Designing a nanobody against a YciI family protein

The target, a YciI family protein from Phenylobacterium, offers a chemically mixed site, where helices, loops and strands place leucines and alanines beside acidic side chains, glutamines and exposed backbone. A binder has to cover the greasy parts without burying polar groups that lack a partner. All structures and outcomes here come from computer prediction, not measurement, and real binding may differ.

Target sequence: MKYLCLVYLEPGALAHLTAEEQAALDRESLAYDAELERLGHFIAASALQGPSTARTIRRRGRPAPMVTDGPFAETKEVLGGFIFIEAADMEEAVAIASRIPVGQYGTIEVRPDLDIG

Starting nanobody sequence: QVQLVESGGGLVQAGDSLRLSCAASGRPTFGYAIGWFRQALGKEREFVAVIDLWDGSIYYTDSVKGRFTISRDNAKNTVYLQMNSLKPEDTAVYYCARAFANLGPGRFTPKNYTYWGQGTQVTVSS

Here is the predicted structure of the unmutated complex.
Amino acid sequence: MKYLCLVYLEPGALAHLTAEEQAALDRESLAYDAELERLGHFIAASALQGPSTARTIRRRGRPAPMVTDGPFAETKEVLGGFIFIEAADMEEAVAIASRIPVGQYGTIEVRPDLDIG
Amino acid sequence: QVQLVESGGGLVQAGDSLRLSCAASGRPTFGYAIGWFRQALGKEREFVAVIDLWDGSIYYTDSVKGRFTISRDNAKNTVYLQMNSLKPEDTAVYYCARAFANLGPGRFTPKNYTYWGQGTQVTVSS
């Protein structure tokens, strides 16, 4: 069954990391993705640009969509990326998500795919 | 593995233009910035320009403002440094480098950059 792991960070959450700590986080993250891929858990992952690069599209019965710059909602923690995984159940999905290296600096929300079989 | 490869350096005359390229490979794990630094013979590596790929912000050192332009090509995962009106003082090895985004004032300091390219020589003769 598929689960979406949404990674949220406060702006500047990683700003204190030294170059060495940044390199370690990158290595740990790539190694963990490779481990998940080897074990058959990995579907997809992406790191996102910040909310200031977003555009928001709103229809809500309008003849043409309204498109505005910026995110739909301004929040303290922002979506920084995701990992989409295959897991047997929510307990396993949470265990997998708990080991995502950047999670030590932020918050991870795990949500099951609508197709739960 | 993150890898950065510079290209486009060369020997030119004062007043000429060059465009440097920084091709990046490897999947990013978090938002990042790509900076250009340069090192003249006998000098320390100094900041030239940076683009923060988290919010699109761009910064230049004062001596290159109005002459150099940093830009990116998202389709090719490449950052460019367009160098116009080159001066002999611009002679240096040019490096591209990567750091996590949102560094604040630390964006100007080489030690805050995690990955570095091999460098490309730019020589501007009188």

Residues are numbered sequentially along each chain, not by an antibody scheme. The starting nanobody is the first working design, and each variant is built on, and compared with, the working design of the moment.

1. With T29N in CDR1 and T114F in CDR3, computed binding goes down sharply, and the model cannot place the nanobody reliably. Binder Thr29 had hydrogen-bonded to target Asp26 and rested against Ser29 and Leu30. Binder Thr114 had sat against target Ala19, Gln22 and Ala23, hydrogen-bonding to Gln22 and the Ala19 backbone. A phenyl ring cannot make those bonds and may crowd the helix, but either mutation could be responsible. Neither is kept.

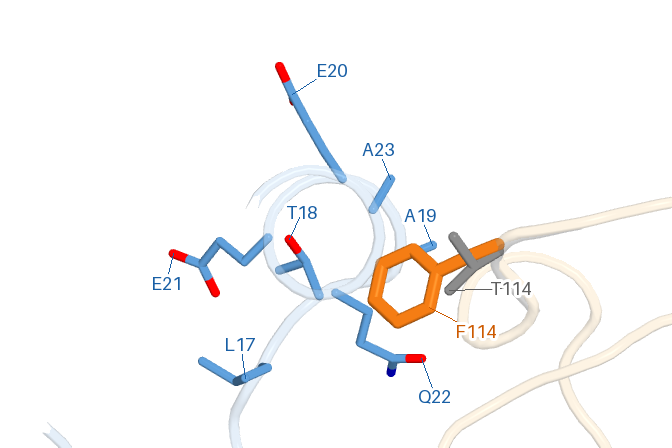
T114F, laid onto the earlier design's pose near target Ala19, Gln22 and Ala23, with the old side chain gray, the new one orange and target residues blue. In every panel, a dashed line is a polar contact in that particular model; the description keeps to bonds found in a majority of the models.

2. The CDR3 mutation N112K is predicted to make the nanobody bind more tightly. Binder Asn112 only grazed target Ala19 and Gln22. Lys112 hydrogen-bonds to the backbone of target Ala15 and Leu17, while its own backbone bonds to Gln22. The likely explanation is reach: a long, flexible side chain can deliver its amino group to exposed carbonyl oxygens. N112K enters the working design.

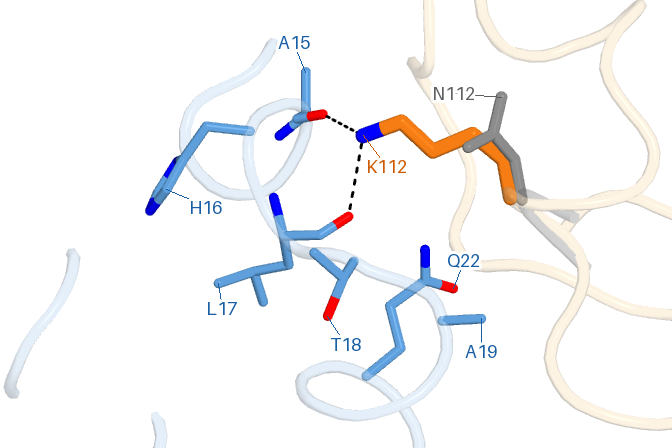
N112K beside target Ala15, Leu17, Ala19 and Gln22.

3. Combining K112Y and T114H in CDR3 leaves the nanobody far less likely to bind, by the model, with no dependable pose. Binder Lys112 had supplied the bonds to the target's Ala15 and Leu17 backbone, and Thr114 those to Ala19 and Gln22. Rigid rings may fit poorly where a flexible amine and a small hydroxyl sat, although the two effects cannot be separated. Both mutations are dropped.

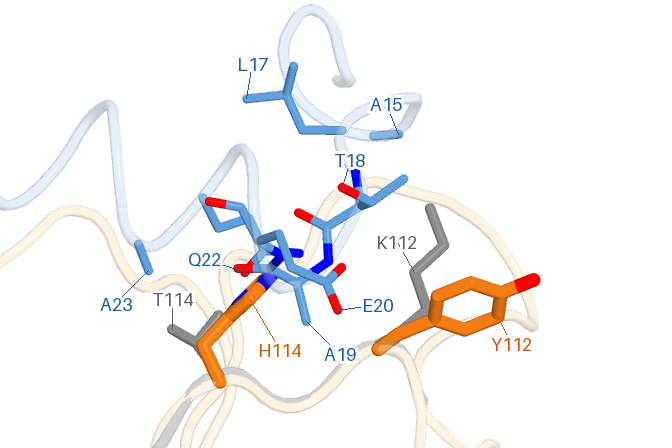
T114H and K112Y, laid onto the earlier design's pose near target Ala15, Leu17, Ala19, Gln22 and Ala23.

4. L53F in CDR2 with F100Y in CDR3 leaves computed binding essentially unchanged. Binder residue 53 only brushes target Gln49 in either form. Binder Tyr100 keeps the phenylalanine's packing against target Leu14, Leu17, Gln22 and Leu25, and adds contact with Asp26 and hydrogen bonds to Asp26 and the Gln22 backbone. These bonds may merely repay the cost of taking the polar groups out of water. The working design stays as it is.

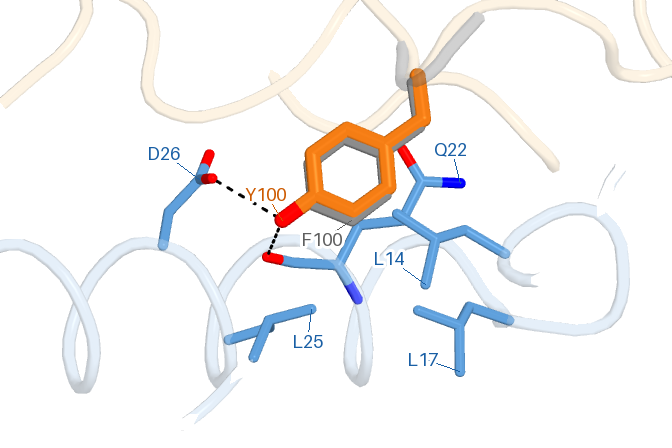
F100Y among target Leu14, Leu17, Gln22, Leu25 and Asp26.

5. A variant carrying T29S in CDR1 and Y115T in CDR3 is expected to be a weaker binder. Binder Ser29 still hydrogen-bonds to target Asp26 but, lacking threonine's methyl group, no longer lies against target Ser29 and Leu30. Binder Thr115 loses the tyrosine's bond to Asp26 and makes no lasting contact. The neighboring Thr114 also loses its hydrogen bonds, though framework Arg72 gains one to target Gln49. Both shorter side chains seem to give up useful reach, and neither is kept.

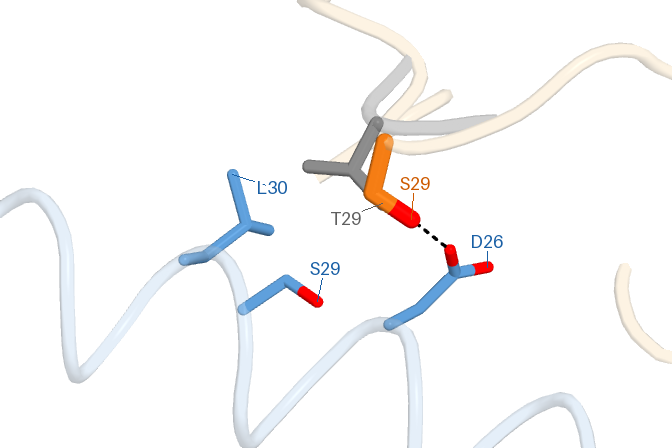
T29S next to target Asp26, Ser29 and Leu30.

6. Computed binding goes up with N102D and T114A, both in CDR3. Binder Asn102 had scarcely met target Gly12 and Ala15, whereas Asp102 hydrogen-bonds to the Gly12 backbone, presumably accepting from its NH. Binder Ala114 gives up the threonine's hydrogen bonds and contact with target Ala23 and simply rests on Ala19, while binder Leu103 now settles against target Ala15. The threonine's bonds are thus dispensable in this combination, but the gain cannot be assigned to one mutation. Both are carried forward.

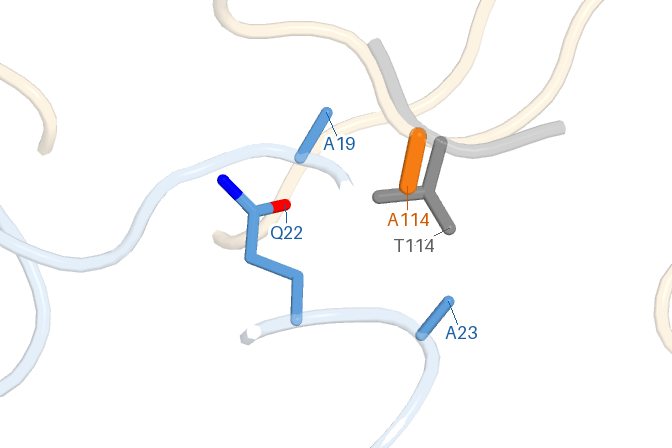
T114A facing target Ala19, Gln22 and Ala23.

7. With D55N in CDR2, the nanobody is predicted to bind about as well as before. Binder Asp55 lay at the fringe of target Ser52 and Thr53. Asn55 forms a hydrogen bond to Ser52 through its own backbone, while binder Leu103 loses contact with target Ala15. These changes may offset each other, and the charge at this edge seems to matter little. The mutation is not adopted.

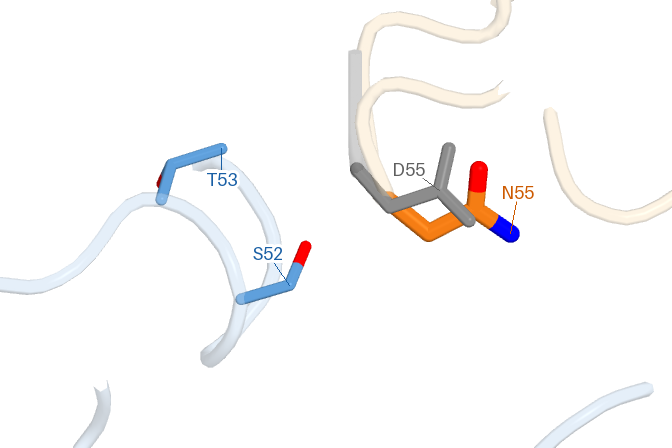
D55N near target Ser52 and Thr53.

8. W54R in CDR2 together with A114G in CDR3 is predicted to bind much more weakly. Binder Trp54 had spread across target Gln49, Gly50, Pro51, Val78 and Gly80. Arg54 preserves the backbone-to-backbone hydrogen bond with Gly50 but packs only against Gln49 and Gly50. Binder Gly114 all but leaves target Ala19, and Leu103 comes away from Ala15. A charged chain is probably a poor substitute for an indole on this largely nonpolar patch, though the glycine may contribute too. Both are discarded.

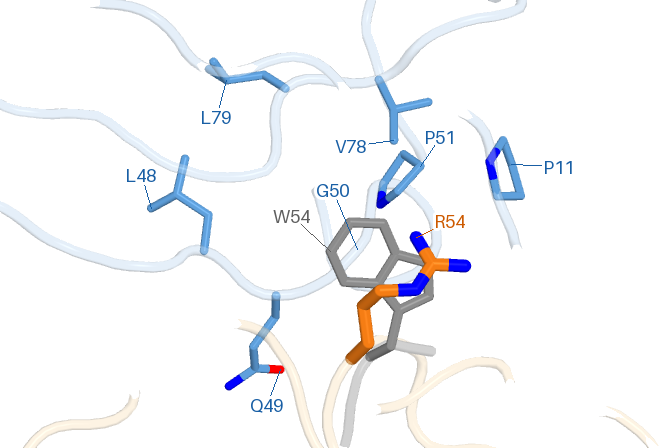
W54R by target Gln49, Gly50, Pro51 and Val78.

9. F30V in CDR1 and K111E in CDR3 give what is expected to be a stronger binder. Binder Phe30 had contacted target Leu9 and Leu14, and Val30 retains only Leu14. Binder residue 111 hardly reaches target Ala19 as either lysine or glutamate. The contacts do not explain the gain; a better fit for the smaller side chain and an effect of the charge reversal are both possible. The working design takes both mutations.

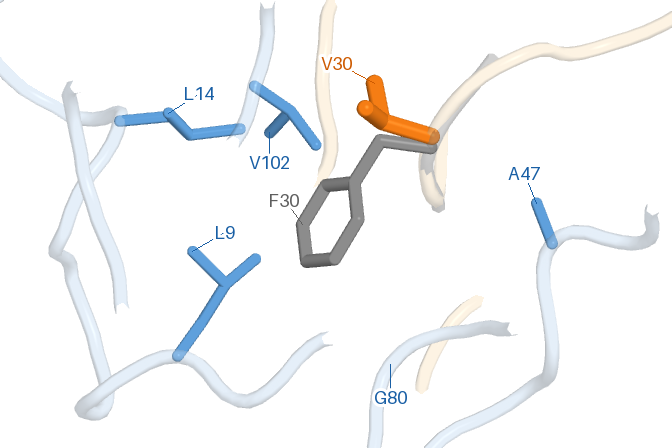
F30V with target Leu9, Leu14 and Val102.

10. Pairing R27F with V30M in CDR1 sends computed binding steeply down. Binder Arg27, which formed a salt bridge with target Asp33 in the starting design, by now only skims Leu30, Asp33, Ala45 and Ser46, and Phe27 holds no stable contact at all. Binder Met30 keeps target Leu14 and also reaches Val102. That added packing does not rescue the variant, which may suffer from the lost charge, the longer residue 30 or both. Neither is kept.

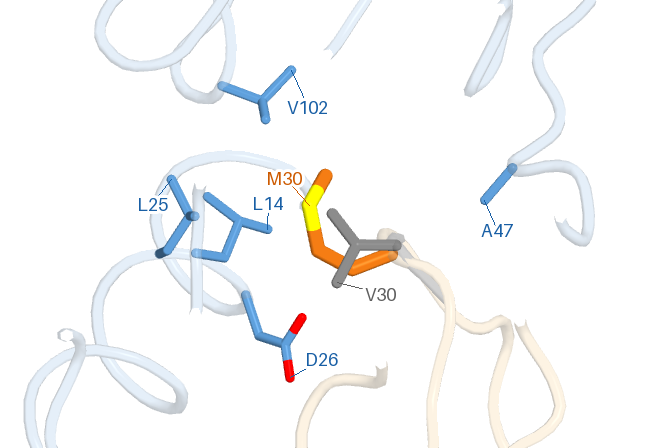
V30M near target Leu14 and Val102.

11. R27G alone makes the nanobody much less likely to bind, by the model. Binder Gly27 loses the arginine's light contacts around target Asp33, and binder Leu103 slips off target Ala15. The penalty is larger than those contacts would suggest. Arginine may provide a longer-range attraction to the aspartate, or help hold CDR1 in a shape that glycine would loosen. Arg27 stays.

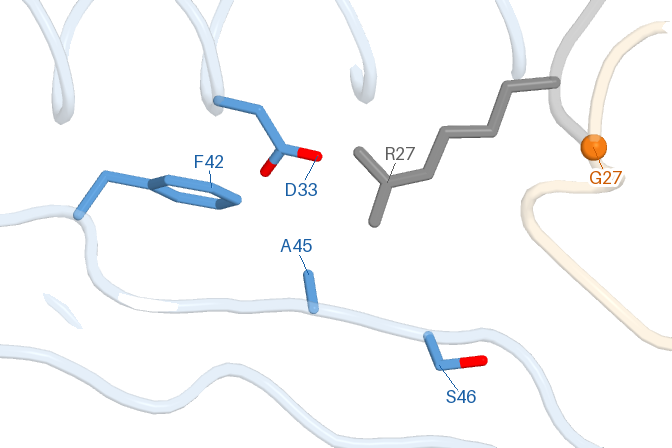
R27G near target Asp33, Ala45 and Ser46.

12. The variant with W54L in CDR2 and Y115F in CDR3 is predicted to bind more weakly. Binder Leu54 keeps target Gln49 and Gly50, including the backbone bond, but loses the tryptophan's contacts with Leu48, Pro51, Val78 and Gly80. Binder Phe115 lies against target Ala23 and Asp26 but lacks the hydroxyl that bonded to the aspartate. Either loss could account for the result. Since leucine retreats much as arginine did, covering this patch seems to take breadth as well as hydrophobicity. Both mutations are set aside.

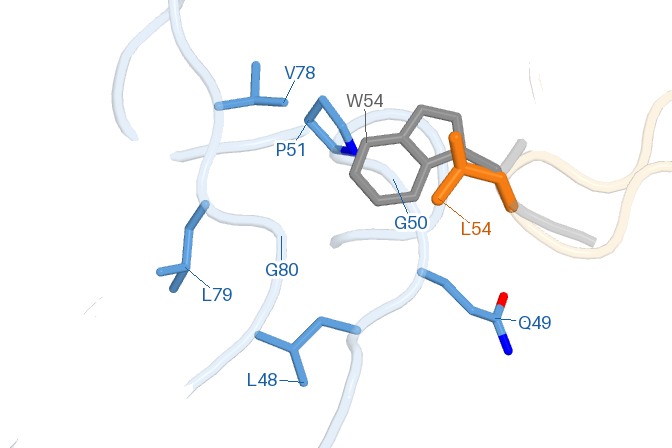
W54L by target Leu48, Gln49, Gly50, Pro51, Val78 and Gly80.

13. A99S and F100T, adjacent in CDR3, yield what is expected to be a far weaker binder. Binder residue 99 remains marginal to target Gln22. Binder Thr100 keeps Leu14 and Gln22, including the bond from its own backbone, but loses the ring's contacts with target Leu17, Leu25 and Asp26. New packing by binder Asp102, Ala114 and Tyr115 does not compensate. An underfilled, leucine-lined pocket is the likeliest cause, although the serine is not tested separately. The working design is unchanged.

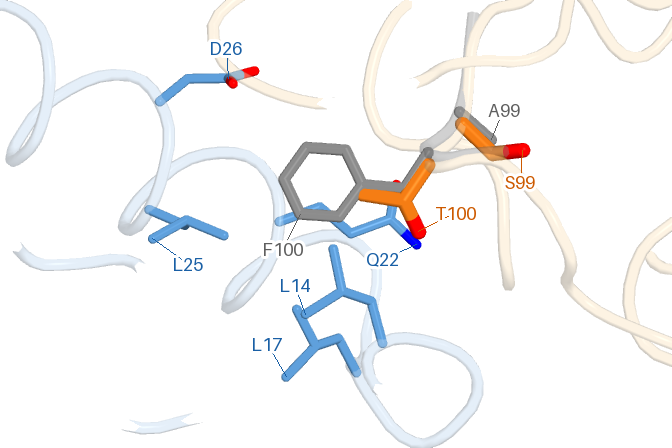
F100T and A99S with target Leu14, Leu17, Gln22, Leu25 and Asp26.

14. With R27Q in CDR1 and Y115A in CDR3, computed binding falls a long way and no trustworthy pose emerges. Glutamine removes the binder's positive charge near target Asp33, and alanine removes the tyrosine that lay on target Ala23 and bonded to Asp26. The result agrees with the earlier replacements at both positions but cannot apportion the loss. Neither is retained.

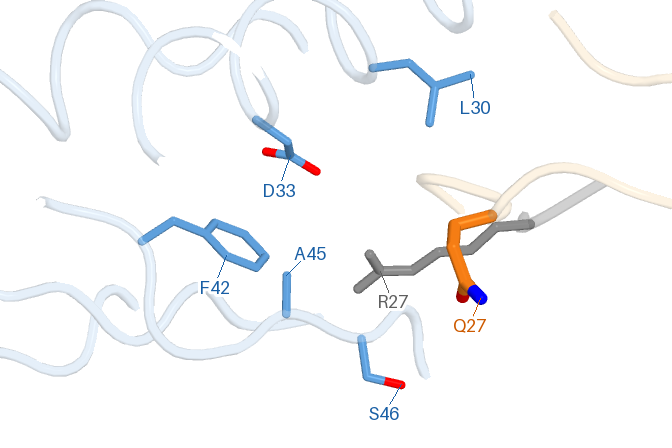
R27Q near target Leu30, Asp33, Ala45 and Ser46.

15. On its own, F100L in CDR3 is predicted to weaken binding. Binder Leu100 retains target Leu14, Leu17 and Gln22, with the backbone hydrogen bond, but falls short of Leu25 and Asp26, even as binder Tyr115 gains packing against Asp26. Leucine suits the pocket's chemistry yet apparently fills it less well than an aromatic ring, consistent with the tolerated tyrosine and the poorer threonine variant. Phe100 stays.

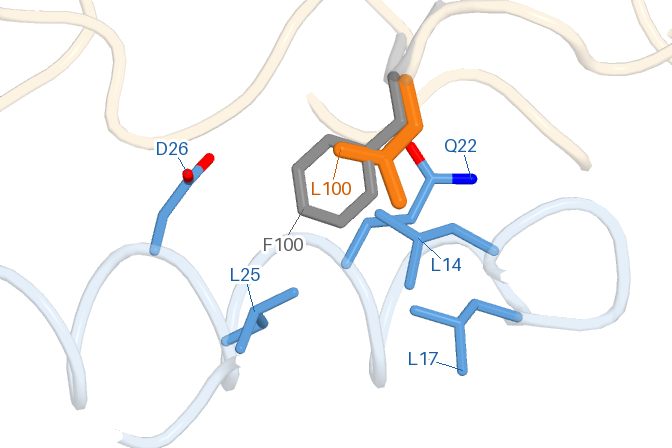
F100L among target Leu14, Leu17, Gln22, Leu25 and Asp26.

The best design overall is variant 9, which carries F30V, N102D, K111E, N112K and T114A. It has a confidently modelled interface and is predicted to bind far more tightly than the starting nanobody.

Final nanobody sequence: QVQLVESGGGLVQAGDSLRLSCAASGRPTVGYAIGWFRQALGKEREFVAVIDLWDGSIYYTDSVKGRFTISRDNAKNTVYLQMNSLKPEDTAVYYCARAFADLGPGRFTPEKYAYWGQGTQVTVSS

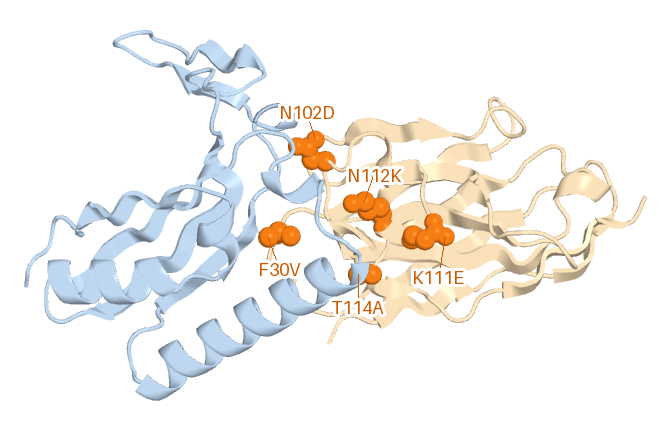
The final complex, with the target pale blue, the binder pale orange and side chains that differ from the start as orange spheres.

For this target, the predictions favor two aromatic anchors on the binder: phenylalanine, or perhaps tyrosine, at 100 among target Leu14, Leu17 and Leu25, and tryptophan at 54 across the patch formed by Leu48 to Pro51, Val78 and Gly80. Around them, they favor polar groups that reach a partner: binder Lys112 to the target's Ala15 and Leu17 backbone, Asp102 to the Gly12 backbone, and Thr29 and Tyr115 to Asp26. Binder Arg27 is worth keeping near target Asp33 despite its light contact. Compact nonpolar residues at 30 and 114 and glutamate at 111 are also favored, though only as parts of paired mutations. The predictions argue against shrinking the anchors, replacing Arg27 or Tyr115 and, less certainly, placing rings at 112 or 114. Extra hydrogen bonds from binder positions 55 and 100 bring no computed gain in the variants tried.